Designing a helical minibinder against a DUF2513 domain-containing protein

The surface covered by this binder is mostly strand. The target, a DUF2513 domain-containing protein from Bacillota, offers strand residues Glu26, Asn49 to Phe55, Asn59, Thr61, Tyr63 and Lys65. Around them lie the loop residues Pro20, Asn22, His23, Phe24, Met56 and Asp57, with Asn18 at a helix. It is a mixed surface: aromatic rings at Phe24, Phe55 and Tyr63, acids at Glu26 and Asp57, a base at Lys65, and many small polar groups.

Target sequence: MKLNFDRVRFLLLDIEENIPLNHFKEFNSQESEDDVYTLKKLIEAGFINATVSNFMDGNTTIYVKELTYNGHEFLNNIRNPKAVEHTKNVLKEIGSASLQIMSQVASEFMMKQLGL

The binder was a 74-residue helical minibinder. Its chain began with a short loop (residues 1 to 3) that led into helix 1.

Starting binder sequence: QLTEEEMLKKITKQYLKDLLGGKEPSEEAIEQFAEFFLKHGSEESIDKFFSNTEEIKKILELLIKEIEKKSKKQ

Backbone model:
Amino acid sequence: MKLNFDRVRFLLLDIEENIPLNHFKEFNSQESEDDVYTLKKLIEAGFINATVSNFMDGNTTIYVKELTYNGHEFLNNIRNPKAVEHTKNVLKEIGSASLQIMSQVASEFMMKQLGL
Amino acid sequence: QLTEEEMLKKITKQYLKDLLGGKEPSEEAIEQFAEFFLKHGSEESIDKFFSNTEEIKKILELLIKEIEKKSKKQ
Repeated sequence: MKLNFDRVRFLLLDIEENIPLNHFKEFNSQESEDDVYTLKKLIEAGFINATVSNFMDGNTTIYVKELTYNGHEFLNNIRNPKAVEHTKNVLKEIGSASLQIMSQVASEFMMKQLGL
Repeated sequence: QLTEEEMLKKITKQYLKDLLGGKEPSEEAIEQFAEFFLKHGSEESIDKFFSNTEEIKKILELLIKEIEKKSKKQ
């Protein structure tokens, strides 16, 4: 399985907009293996706080709570449609789907856009 | 969207079902185990707690024994 940038961005926006303070949203692998994989990578990158439960039948359930400080920072760098377009083009050229590269490329683009 | 209590009950139910070989746990077992976890767990320890199968087995065994003694019906 590999990351999809549009799906990463969608999930981060959904978490920010639709999860109230001290509440959790359930995701499970029976509904979407891609979303569970994406959320696992977001946890590993330190962009979201979540609880992961693995069951003996092979089902994985993730209860997502919130974006971390770094998750908010990353999402802010990928809100701008031009930052999205630039980041996707760079990822395509180098053949990468890494969150680390997505974060770095988006951050550098936004710094240049803001004259920083 | 789920409160922490609702989330813990869902996790507890699935975990108890795994330990019972796929059989549905009673609502009383779910409530007692979830309540025990809320009183004795912290947010930082939730992931650690559910990753430790042996400790959960011991807690479940104690809860099942307490429930069976209370509900002596044959």

Every structure and every outcome below was computed; nothing was measured. Substitutions were tried on the working design, the best so far, and were carried forward only if the result ranked better. The model could not place the starting binder reliably on the target, so its residues had no contacts that could be trusted.

The first step combined p.Gln1Asp and p.Leu2Gln in the opening loop with p.Ile11Asp in helix 1. Two acids and an amide came in, and two greasy side chains went out. The variant ranked worse and was set aside. It had no reliable pose either, so contacts could not explain the result; lost greasy surface is one possible reason.

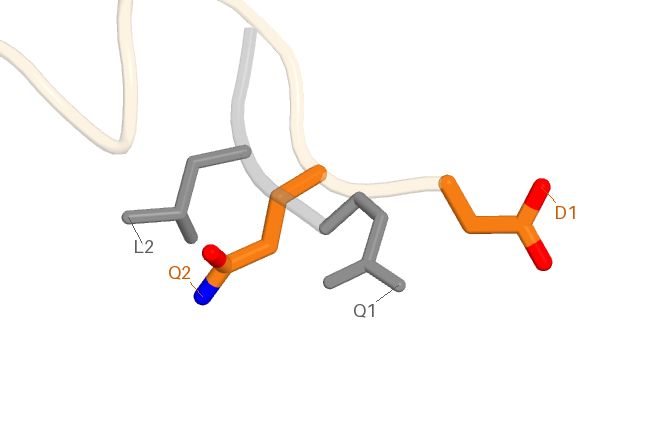
p.Gln1Asp and p.Leu2Gln, old side chains gray and new ones orange, with the old binder laid onto the new pose and no target residue (blue in other close-ups) near enough to be drawn. The close-ups each come from a single predicted structure, whose polar contacts are dashed; the description keeps to bonds found in a majority of the models.

The second step joined p.Leu2Ser in the loop, p.Asp18Val near the end of helix 1 and p.Glu43Met in helix 3. One greasy residue became polar, while two acids became greasy. The predicted effect was negative, and the working design stayed as it was. Again no dependable contacts emerged, so the cause remained open.

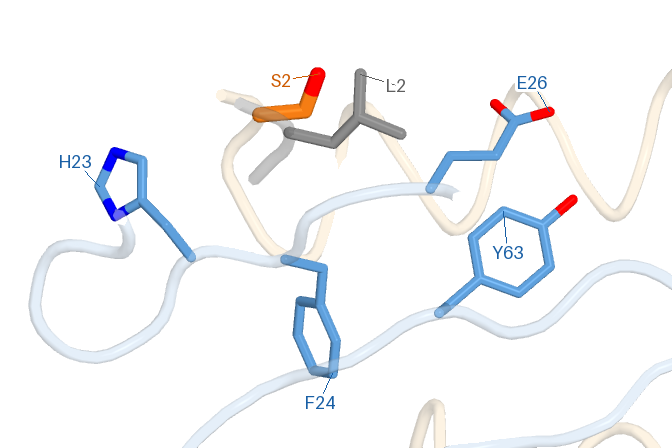
p.Leu2Ser beside target residues His23, Phe24, Glu26 and Tyr63.

Next came p.Gln14Trp and p.Asp18Leu in helix 1, with p.Glu43Tyr and p.Asp47Ser in helix 3. Three acids were removed at once, and two large aromatics were added. This variant scored below the working design and was dropped. The model gave no trustworthy placement, but the lost negative charge may have mattered, since Lys65 of the target is basic.

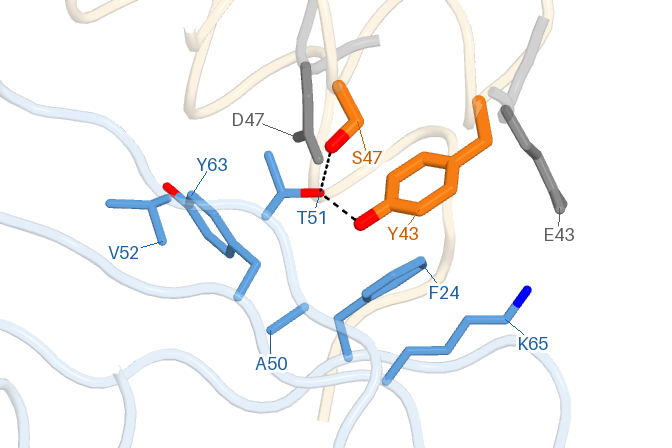
p.Glu43Tyr and p.Asp47Ser near target residues Phe24, Ala50, Thr51, Val52, Tyr63 and Lys65.

The fourth step brought together p.Met7Phe and p.Gln14Lys in helix 1 and p.Glu43Leu and p.Lys48Ile in helix 3. A flexible side chain became a ring, an amide gained a positive charge, and two charged residues became greasy. The modelled interface deteriorated, and nothing was kept. With no pose to rely on, the four effects could not be separated.

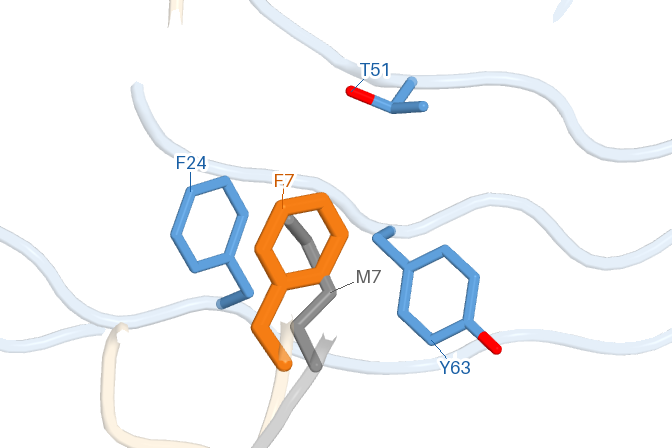
p.Met7Phe near target residues Phe24, Thr51 and Tyr63.

A single substitution followed: p.Ile11Val in helix 1, which shortened a greasy side chain slightly. It was predicted to be harmless, ranking about level with the working design, which was therefore retained. The model now placed binder Val11 against the ring of target Tyr63. Both side chains are greasy and similar in size, which probably explains the small effect.

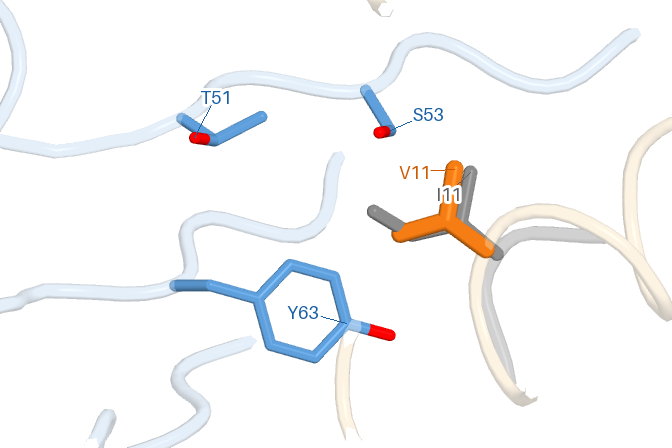
p.Ile11Val near target residues Thr51, Ser53 and Tyr63.

The next step paired p.Leu2Gln with p.Ile11Thr and p.Gln14Ala. Two greasy positions turned polar, and one polar position became a small methyl group. The variant ranked worse and was not adopted. Its contacts could not be trusted; the likeliest reason is that polar groups replaced greasy ones at positions 2 and 11.

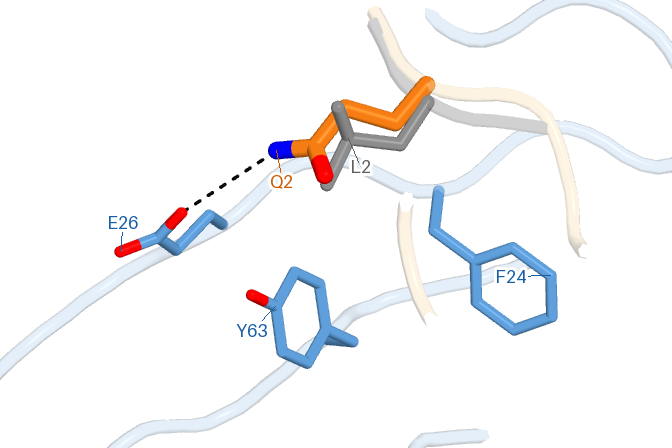
p.Leu2Gln near target residues Phe24, Glu26 and Tyr63.

Then p.Met7Arg, p.Ile11Phe and p.Asp18Ser were made in helix 1, with p.Ile46Leu in helix 3. They introduced a positive charge, a bulky ring, a small hydroxyl and a near-equivalent greasy group. The predicted effect was negative, so the working design did not change. No reliable contacts were available to show which substitution was responsible.

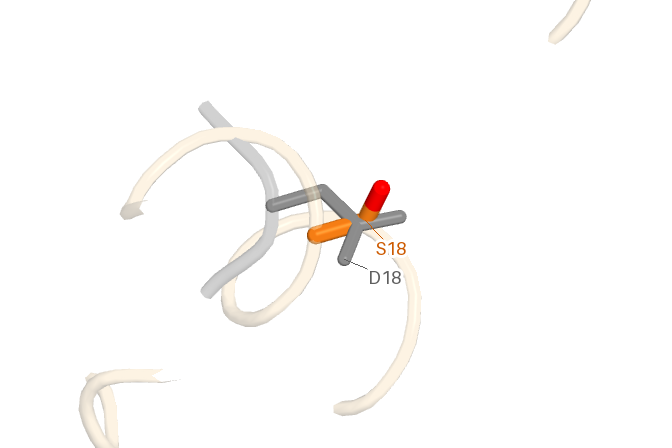
p.Asp18Ser, with the old binder laid onto the new pose and no target residue close enough to be drawn.

In the eighth step p.Leu2Thr and p.Glu4Arg altered the front of the binder, while p.Glu43Ile and p.Asp47Leu made helix 3 greasier. The set was predicted to be harmful and was discarded. The pose was unreliable, though losing the acid at position 43 again removed a possible partner for target Lys65.

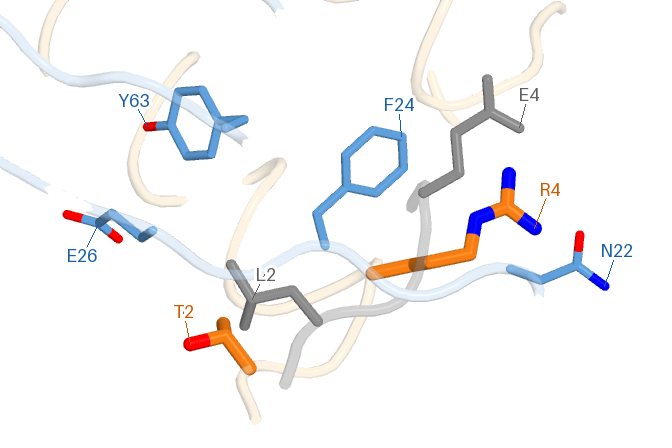
p.Leu2Thr and p.Glu4Arg near target residues Asn22, Phe24, Glu26 and Tyr63.

The ninth step joined p.Gln1Phe and p.Leu2Val in the loop, p.Tyr15Phe in helix 1 and p.Ile46Met in helix 3. All four new side chains were greasy. The variant ranked about the same, so none was carried forward. In its model, Phe1 lay against target residues Asn18, Ile19, Pro20, His23 and Lys25. Val2 bonded backbone to backbone with Phe24 and touched Tyr63, Phe15 only grazed Phe55, and Met46 met nothing consistently. Why these contacts brought no predicted gain is not clear from the model.

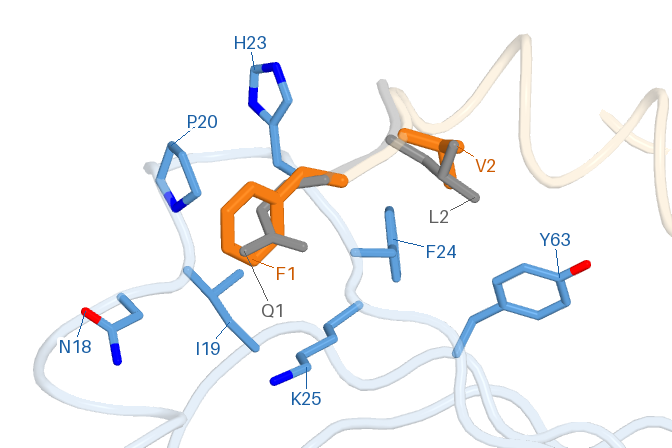
p.Gln1Phe and p.Leu2Val near target residues Asn18, Ile19, Pro20, His23, Phe24, Lys25 and Tyr63.

Next, p.Glu4Leu and p.Gln14Met in helix 1 were combined with p.Glu43Asp and p.Ile46His in helix 3. Position 43 kept its negative charge on a shorter arm. The result scored level with the working design, which stayed in place. The contacts were too uncertain to explain the tie.

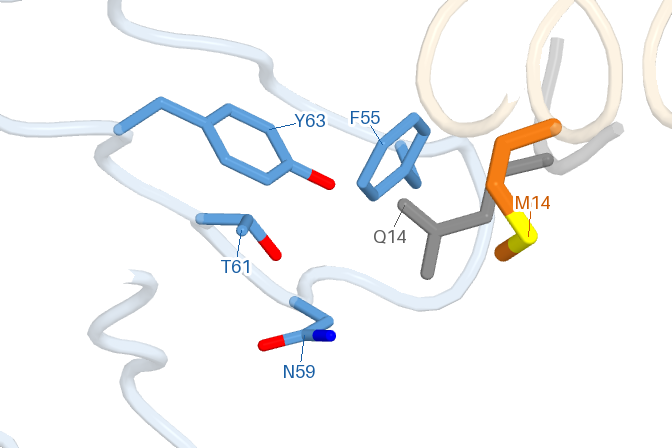
p.Gln14Met near target residues Phe55, Asn59, Thr61 and Tyr63.

The step after that used p.Leu2Gln, p.Lys10Arg and p.Ile46Met. Lysine to arginine preserved a positive charge, while leucine to glutamine gave up a greasy contact surface. The variant ranked worse and was rejected. No firm contacts supported an explanation, but the polar group at position 2 is a reasonable suspect.

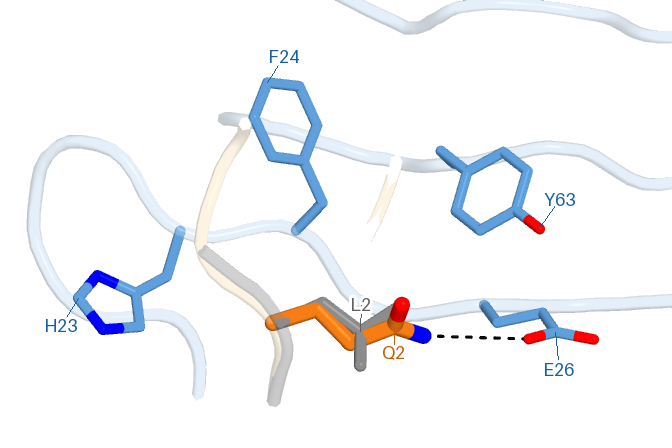
p.Leu2Gln near target residues His23, Phe24, Glu26 and Tyr63.

Then came p.Gln1Glu and p.Thr3Ala in the loop and p.Gln14Met in helix 1. An acid, a methyl group and a flexible greasy chain replaced three polar, uncharged residues. The modelled interface deteriorated, and the working design was kept. The pose gave no dependable evidence about the cause.

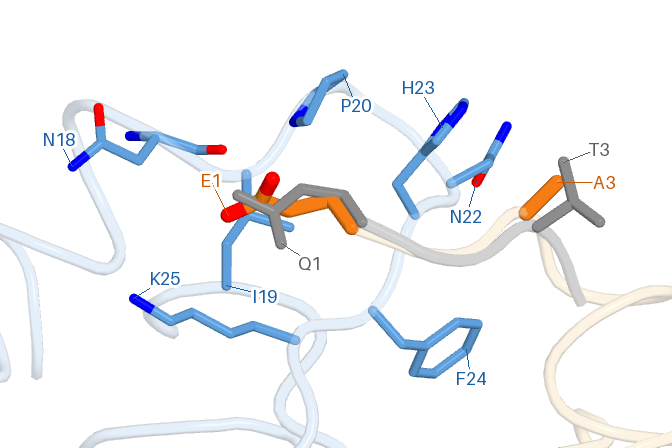
p.Gln1Glu and p.Thr3Ala near target residues Asn18, Ile19, Pro20, Asn22, His23, Phe24 and Lys25.

The thirteenth step combined p.Glu4Phe and p.Gln14Arg in helix 1 with p.Asp47Arg in helix 3. Two acids disappeared, and an aromatic ring and two positive charges arrived. The old residues still had no trustworthy contacts. This variant ranked far better, and all three substitutions entered the working design. The model now placed the binder with confidence. Phe4 met target Phe24; Arg14 lay against Phe55 and formed a salt bridge with Asp57. Arg47 touched Phe24 and hydrogen-bonded to Asn49 and Thr51, despite sitting near the like charge of Lys65. Better matching of rings and charges probably helped, but the three contributions were not separated.

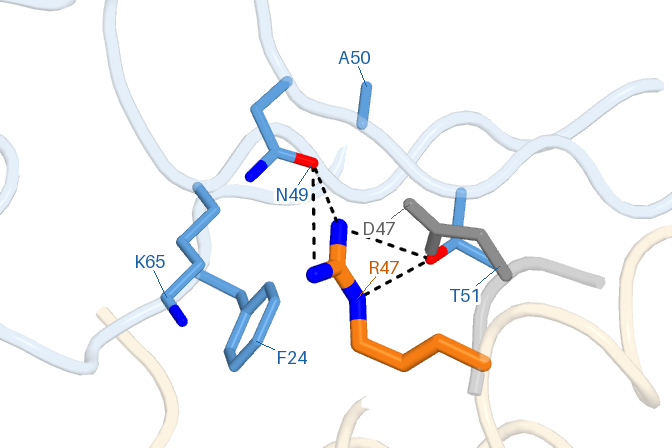
p.Asp47Arg near target residues Phe24, Asn49, Ala50, Thr51 and Lys65, with the old binder laid onto the new pose.

The next step tested p.Ile11Val, p.Arg47Ala and p.Ile67Val. Ile11 had rested on target Tyr63, Arg47 had made the contacts just described, and Ile67 in helix 4 had no lasting contact. The variant scored below the working design and was not adopted. Val11 still met Tyr63, and Val67 remained without a partner, but Ala47 touched only Thr51. The lost hydrogen bonds of Arg47 are the likeliest reason, though the set was tested together.

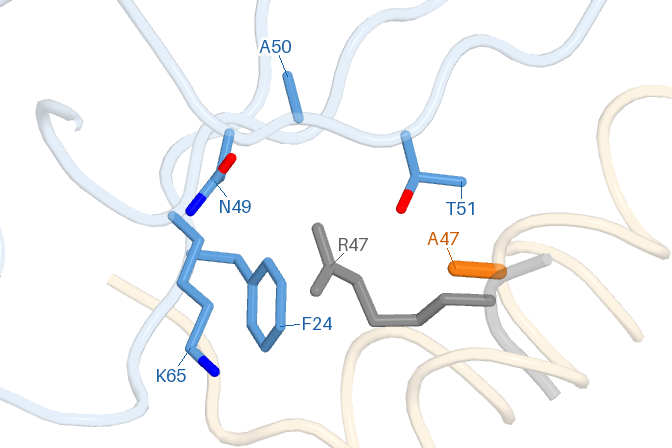
p.Arg47Ala near target residues Phe24, Asn49, Ala50, Thr51 and Lys65.

Then p.Gln1Ser and p.Leu2Met changed the loop, and p.Lys57Leu changed helix 4. Gln1 had hydrogen-bonded to the backbone of target Asn18 and touched Pro20, His23 and Lys25. Leu2 had paired backbone to backbone with Phe24 and covered Tyr63, and Lys57 had touched Met56. The set ranked better and was carried forward. Ser1 now hydrogen-bonded to His23, and Met2 kept the backbone pairing while touching both Phe24 and Tyr63. Leu57 had no stable partner. Elsewhere, Met7 reached Thr51, Tyr15 hydrogen-bonded to Ser53 and Asp18 met Phe55, while Thr3 lost His23. The wider greasy contact of Met2 may have contributed.

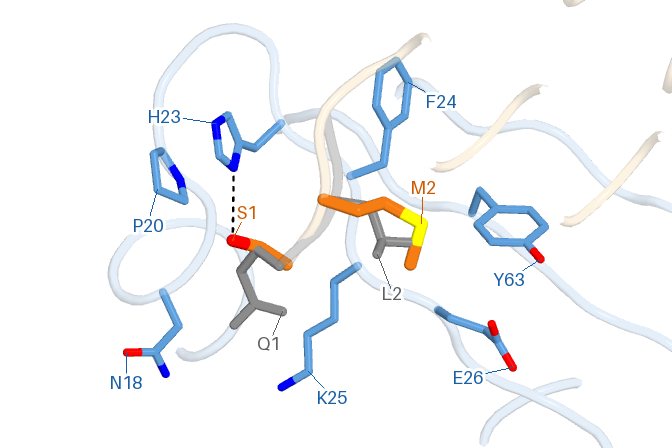
p.Gln1Ser and p.Leu2Met near target residues Asn18, Pro20, His23, Phe24, Lys25, Glu26 and Tyr63.

A lone substitution came next, p.Phe33Val in helix 2. Phe33 had no lasting contact with the target, and a ring gave way to a smaller greasy group. The predicted effect was positive, and Val33 joined the working design. It did not touch the target either. Leu57 gained Met56, but Met7 lost Thr51, and hydrogen bonds from Phe50 to Ser53 and from Thr53 to the backbone of Asn54 disappeared. The contacts do not explain the improvement.

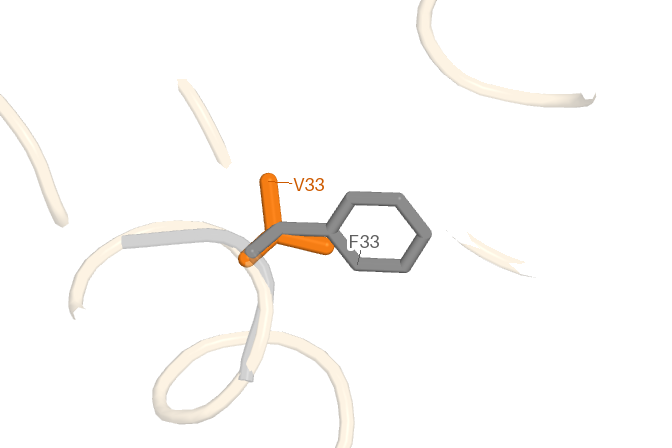
p.Phe33Val in helix 2, with no target residue close enough to be drawn.

The following step combined p.Met2Ile, p.Met7Leu and p.Tyr15Gln. Met2 had paired with the backbone of target Phe24 and touched Phe24 and Tyr63; Met7 had touched the same two rings; Tyr15 had rested on Ser53 and Phe55. The variant ranked far worse and was abandoned. The reliable pose was lost altogether. Replacing the aromatic ring of Tyr15 with a polar amide is one plausible cause, but the three changes cannot be told apart.

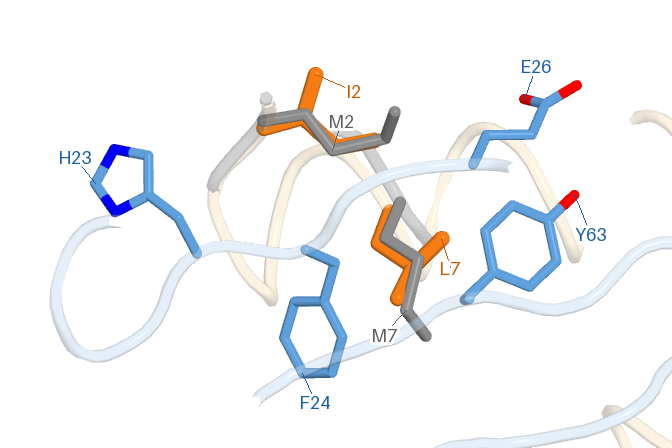
p.Met2Ile and p.Met7Leu near target residues His23, Phe24, Glu26 and Tyr63.

Then p.Thr3Val, p.Arg14Pro and p.Ser51Met were tried together. Thr3 had lightly brushed target residues Asn22, His23 and Phe24, and Ser51 had brushed Thr51 and Val52. Arg14 had covered Phe55 and bridged to Asp57. The set was predicted to be strongly harmful, and the working design was left unchanged. No trustworthy placement survived. Proline has no charge to offer Asp57, which may be part of the reason.

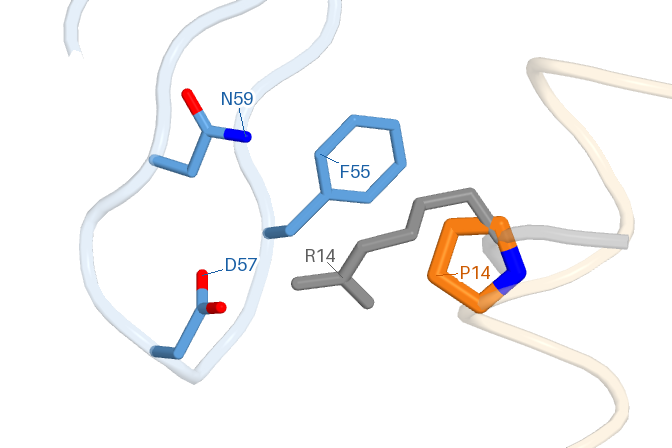
p.Arg14Pro near target residues Phe55, Asp57 and Asn59, with the variant laid onto the earlier design's pose.

The next step joined p.Ile11Val and p.Tyr15Phe in helix 1 with p.Thr53Arg and p.Glu54Lys in helix 4. Ile11 had touched target Ser53 and Tyr63, and Tyr15 had touched Ser53 and Phe55; Thr53 and Glu54 had no stable contacts. The variant ranked better and became the working design. Val11 kept Tyr63 but not Ser53, and Phe15 kept both of its partners. Arg53 hydrogen-bonded to the backbone of Asn54, while Lys54 still met nothing consistently. Elsewhere, Met7 regained Thr51, the backbone of Phe50 bonded to Ser53, and Ser51 bonded to the backbone of Val52, while Leu57 lost Met56. The long, polar Arg53 may have helped, although no variant isolated it.

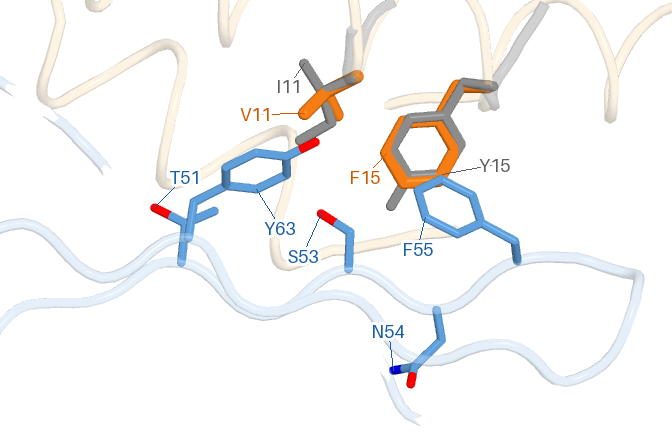
p.Ile11Val and p.Tyr15Phe near target residues Thr51, Ser53, Asn54, Phe55 and Tyr63.

That variant was the best design overall. It ranked far better than the starting binder, and its predicted interface was confident.

Final binder sequence: SMTFEEMLKKVTKRFLKDLLGGKEPSEEAIEQVAEFFLKHGSEESIRKFFSNRKEILKILELLIKEIEKKSKKQ

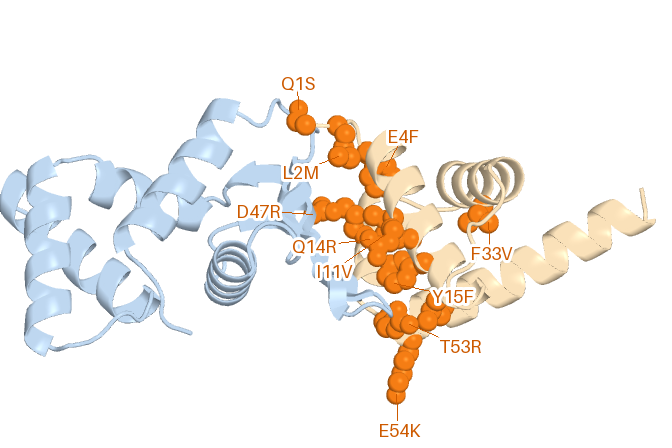
The whole final complex, with the target pale blue, the binder pale orange and the side chains that differ from the start shown as orange spheres.

What, then, does this target want from a binder? The predictions favor a greasy face on the loop and helix 1, set against target Phe24, Phe55 and Tyr63. Position 2 suits a greasy side chain: methionine was carried forward, while every set with glutamine, serine or threonine there ranked worse. Isoleucine also appeared in a failed set, so greasiness alone may not be enough. Phenylalanine at position 4 faced Phe24, and methionine at position 7 was never replaced in a successful set. Position 11 accepted isoleucine or valine, whereas sets with aspartate, threonine or phenylalanine ranked worse. Position 15 favored an aromatic ring, tyrosine or phenylalanine, over Ser53 and Phe55.

Charge and polarity mattered around that face. Arginine at position 14 bridged to Asp57, though a set with lysine there ranked worse, so positive charge alone is no guarantee. Lys10 bridged to Glu26. Glu43 bridged to Lys65, and all four sets that put an uncharged residue at position 43 ranked worse. Asp18 is worth keeping: it touched Phe55 and Met56 and hydrogen-bonded to the backbone of Met56. Arginine at position 47 reached Asn49 and Thr51, even with Lys65 nearby. In helices 3 and 4, Ser51 and Arg53 added hydrogen bonds to the target's backbone.

The predictions advise against polar groups at position 2, loss of the acid at position 43, and removal of Arg14 or Arg47. Most of these lessons come from substitutions made together, so they are best treated as hypotheses to test one at a time.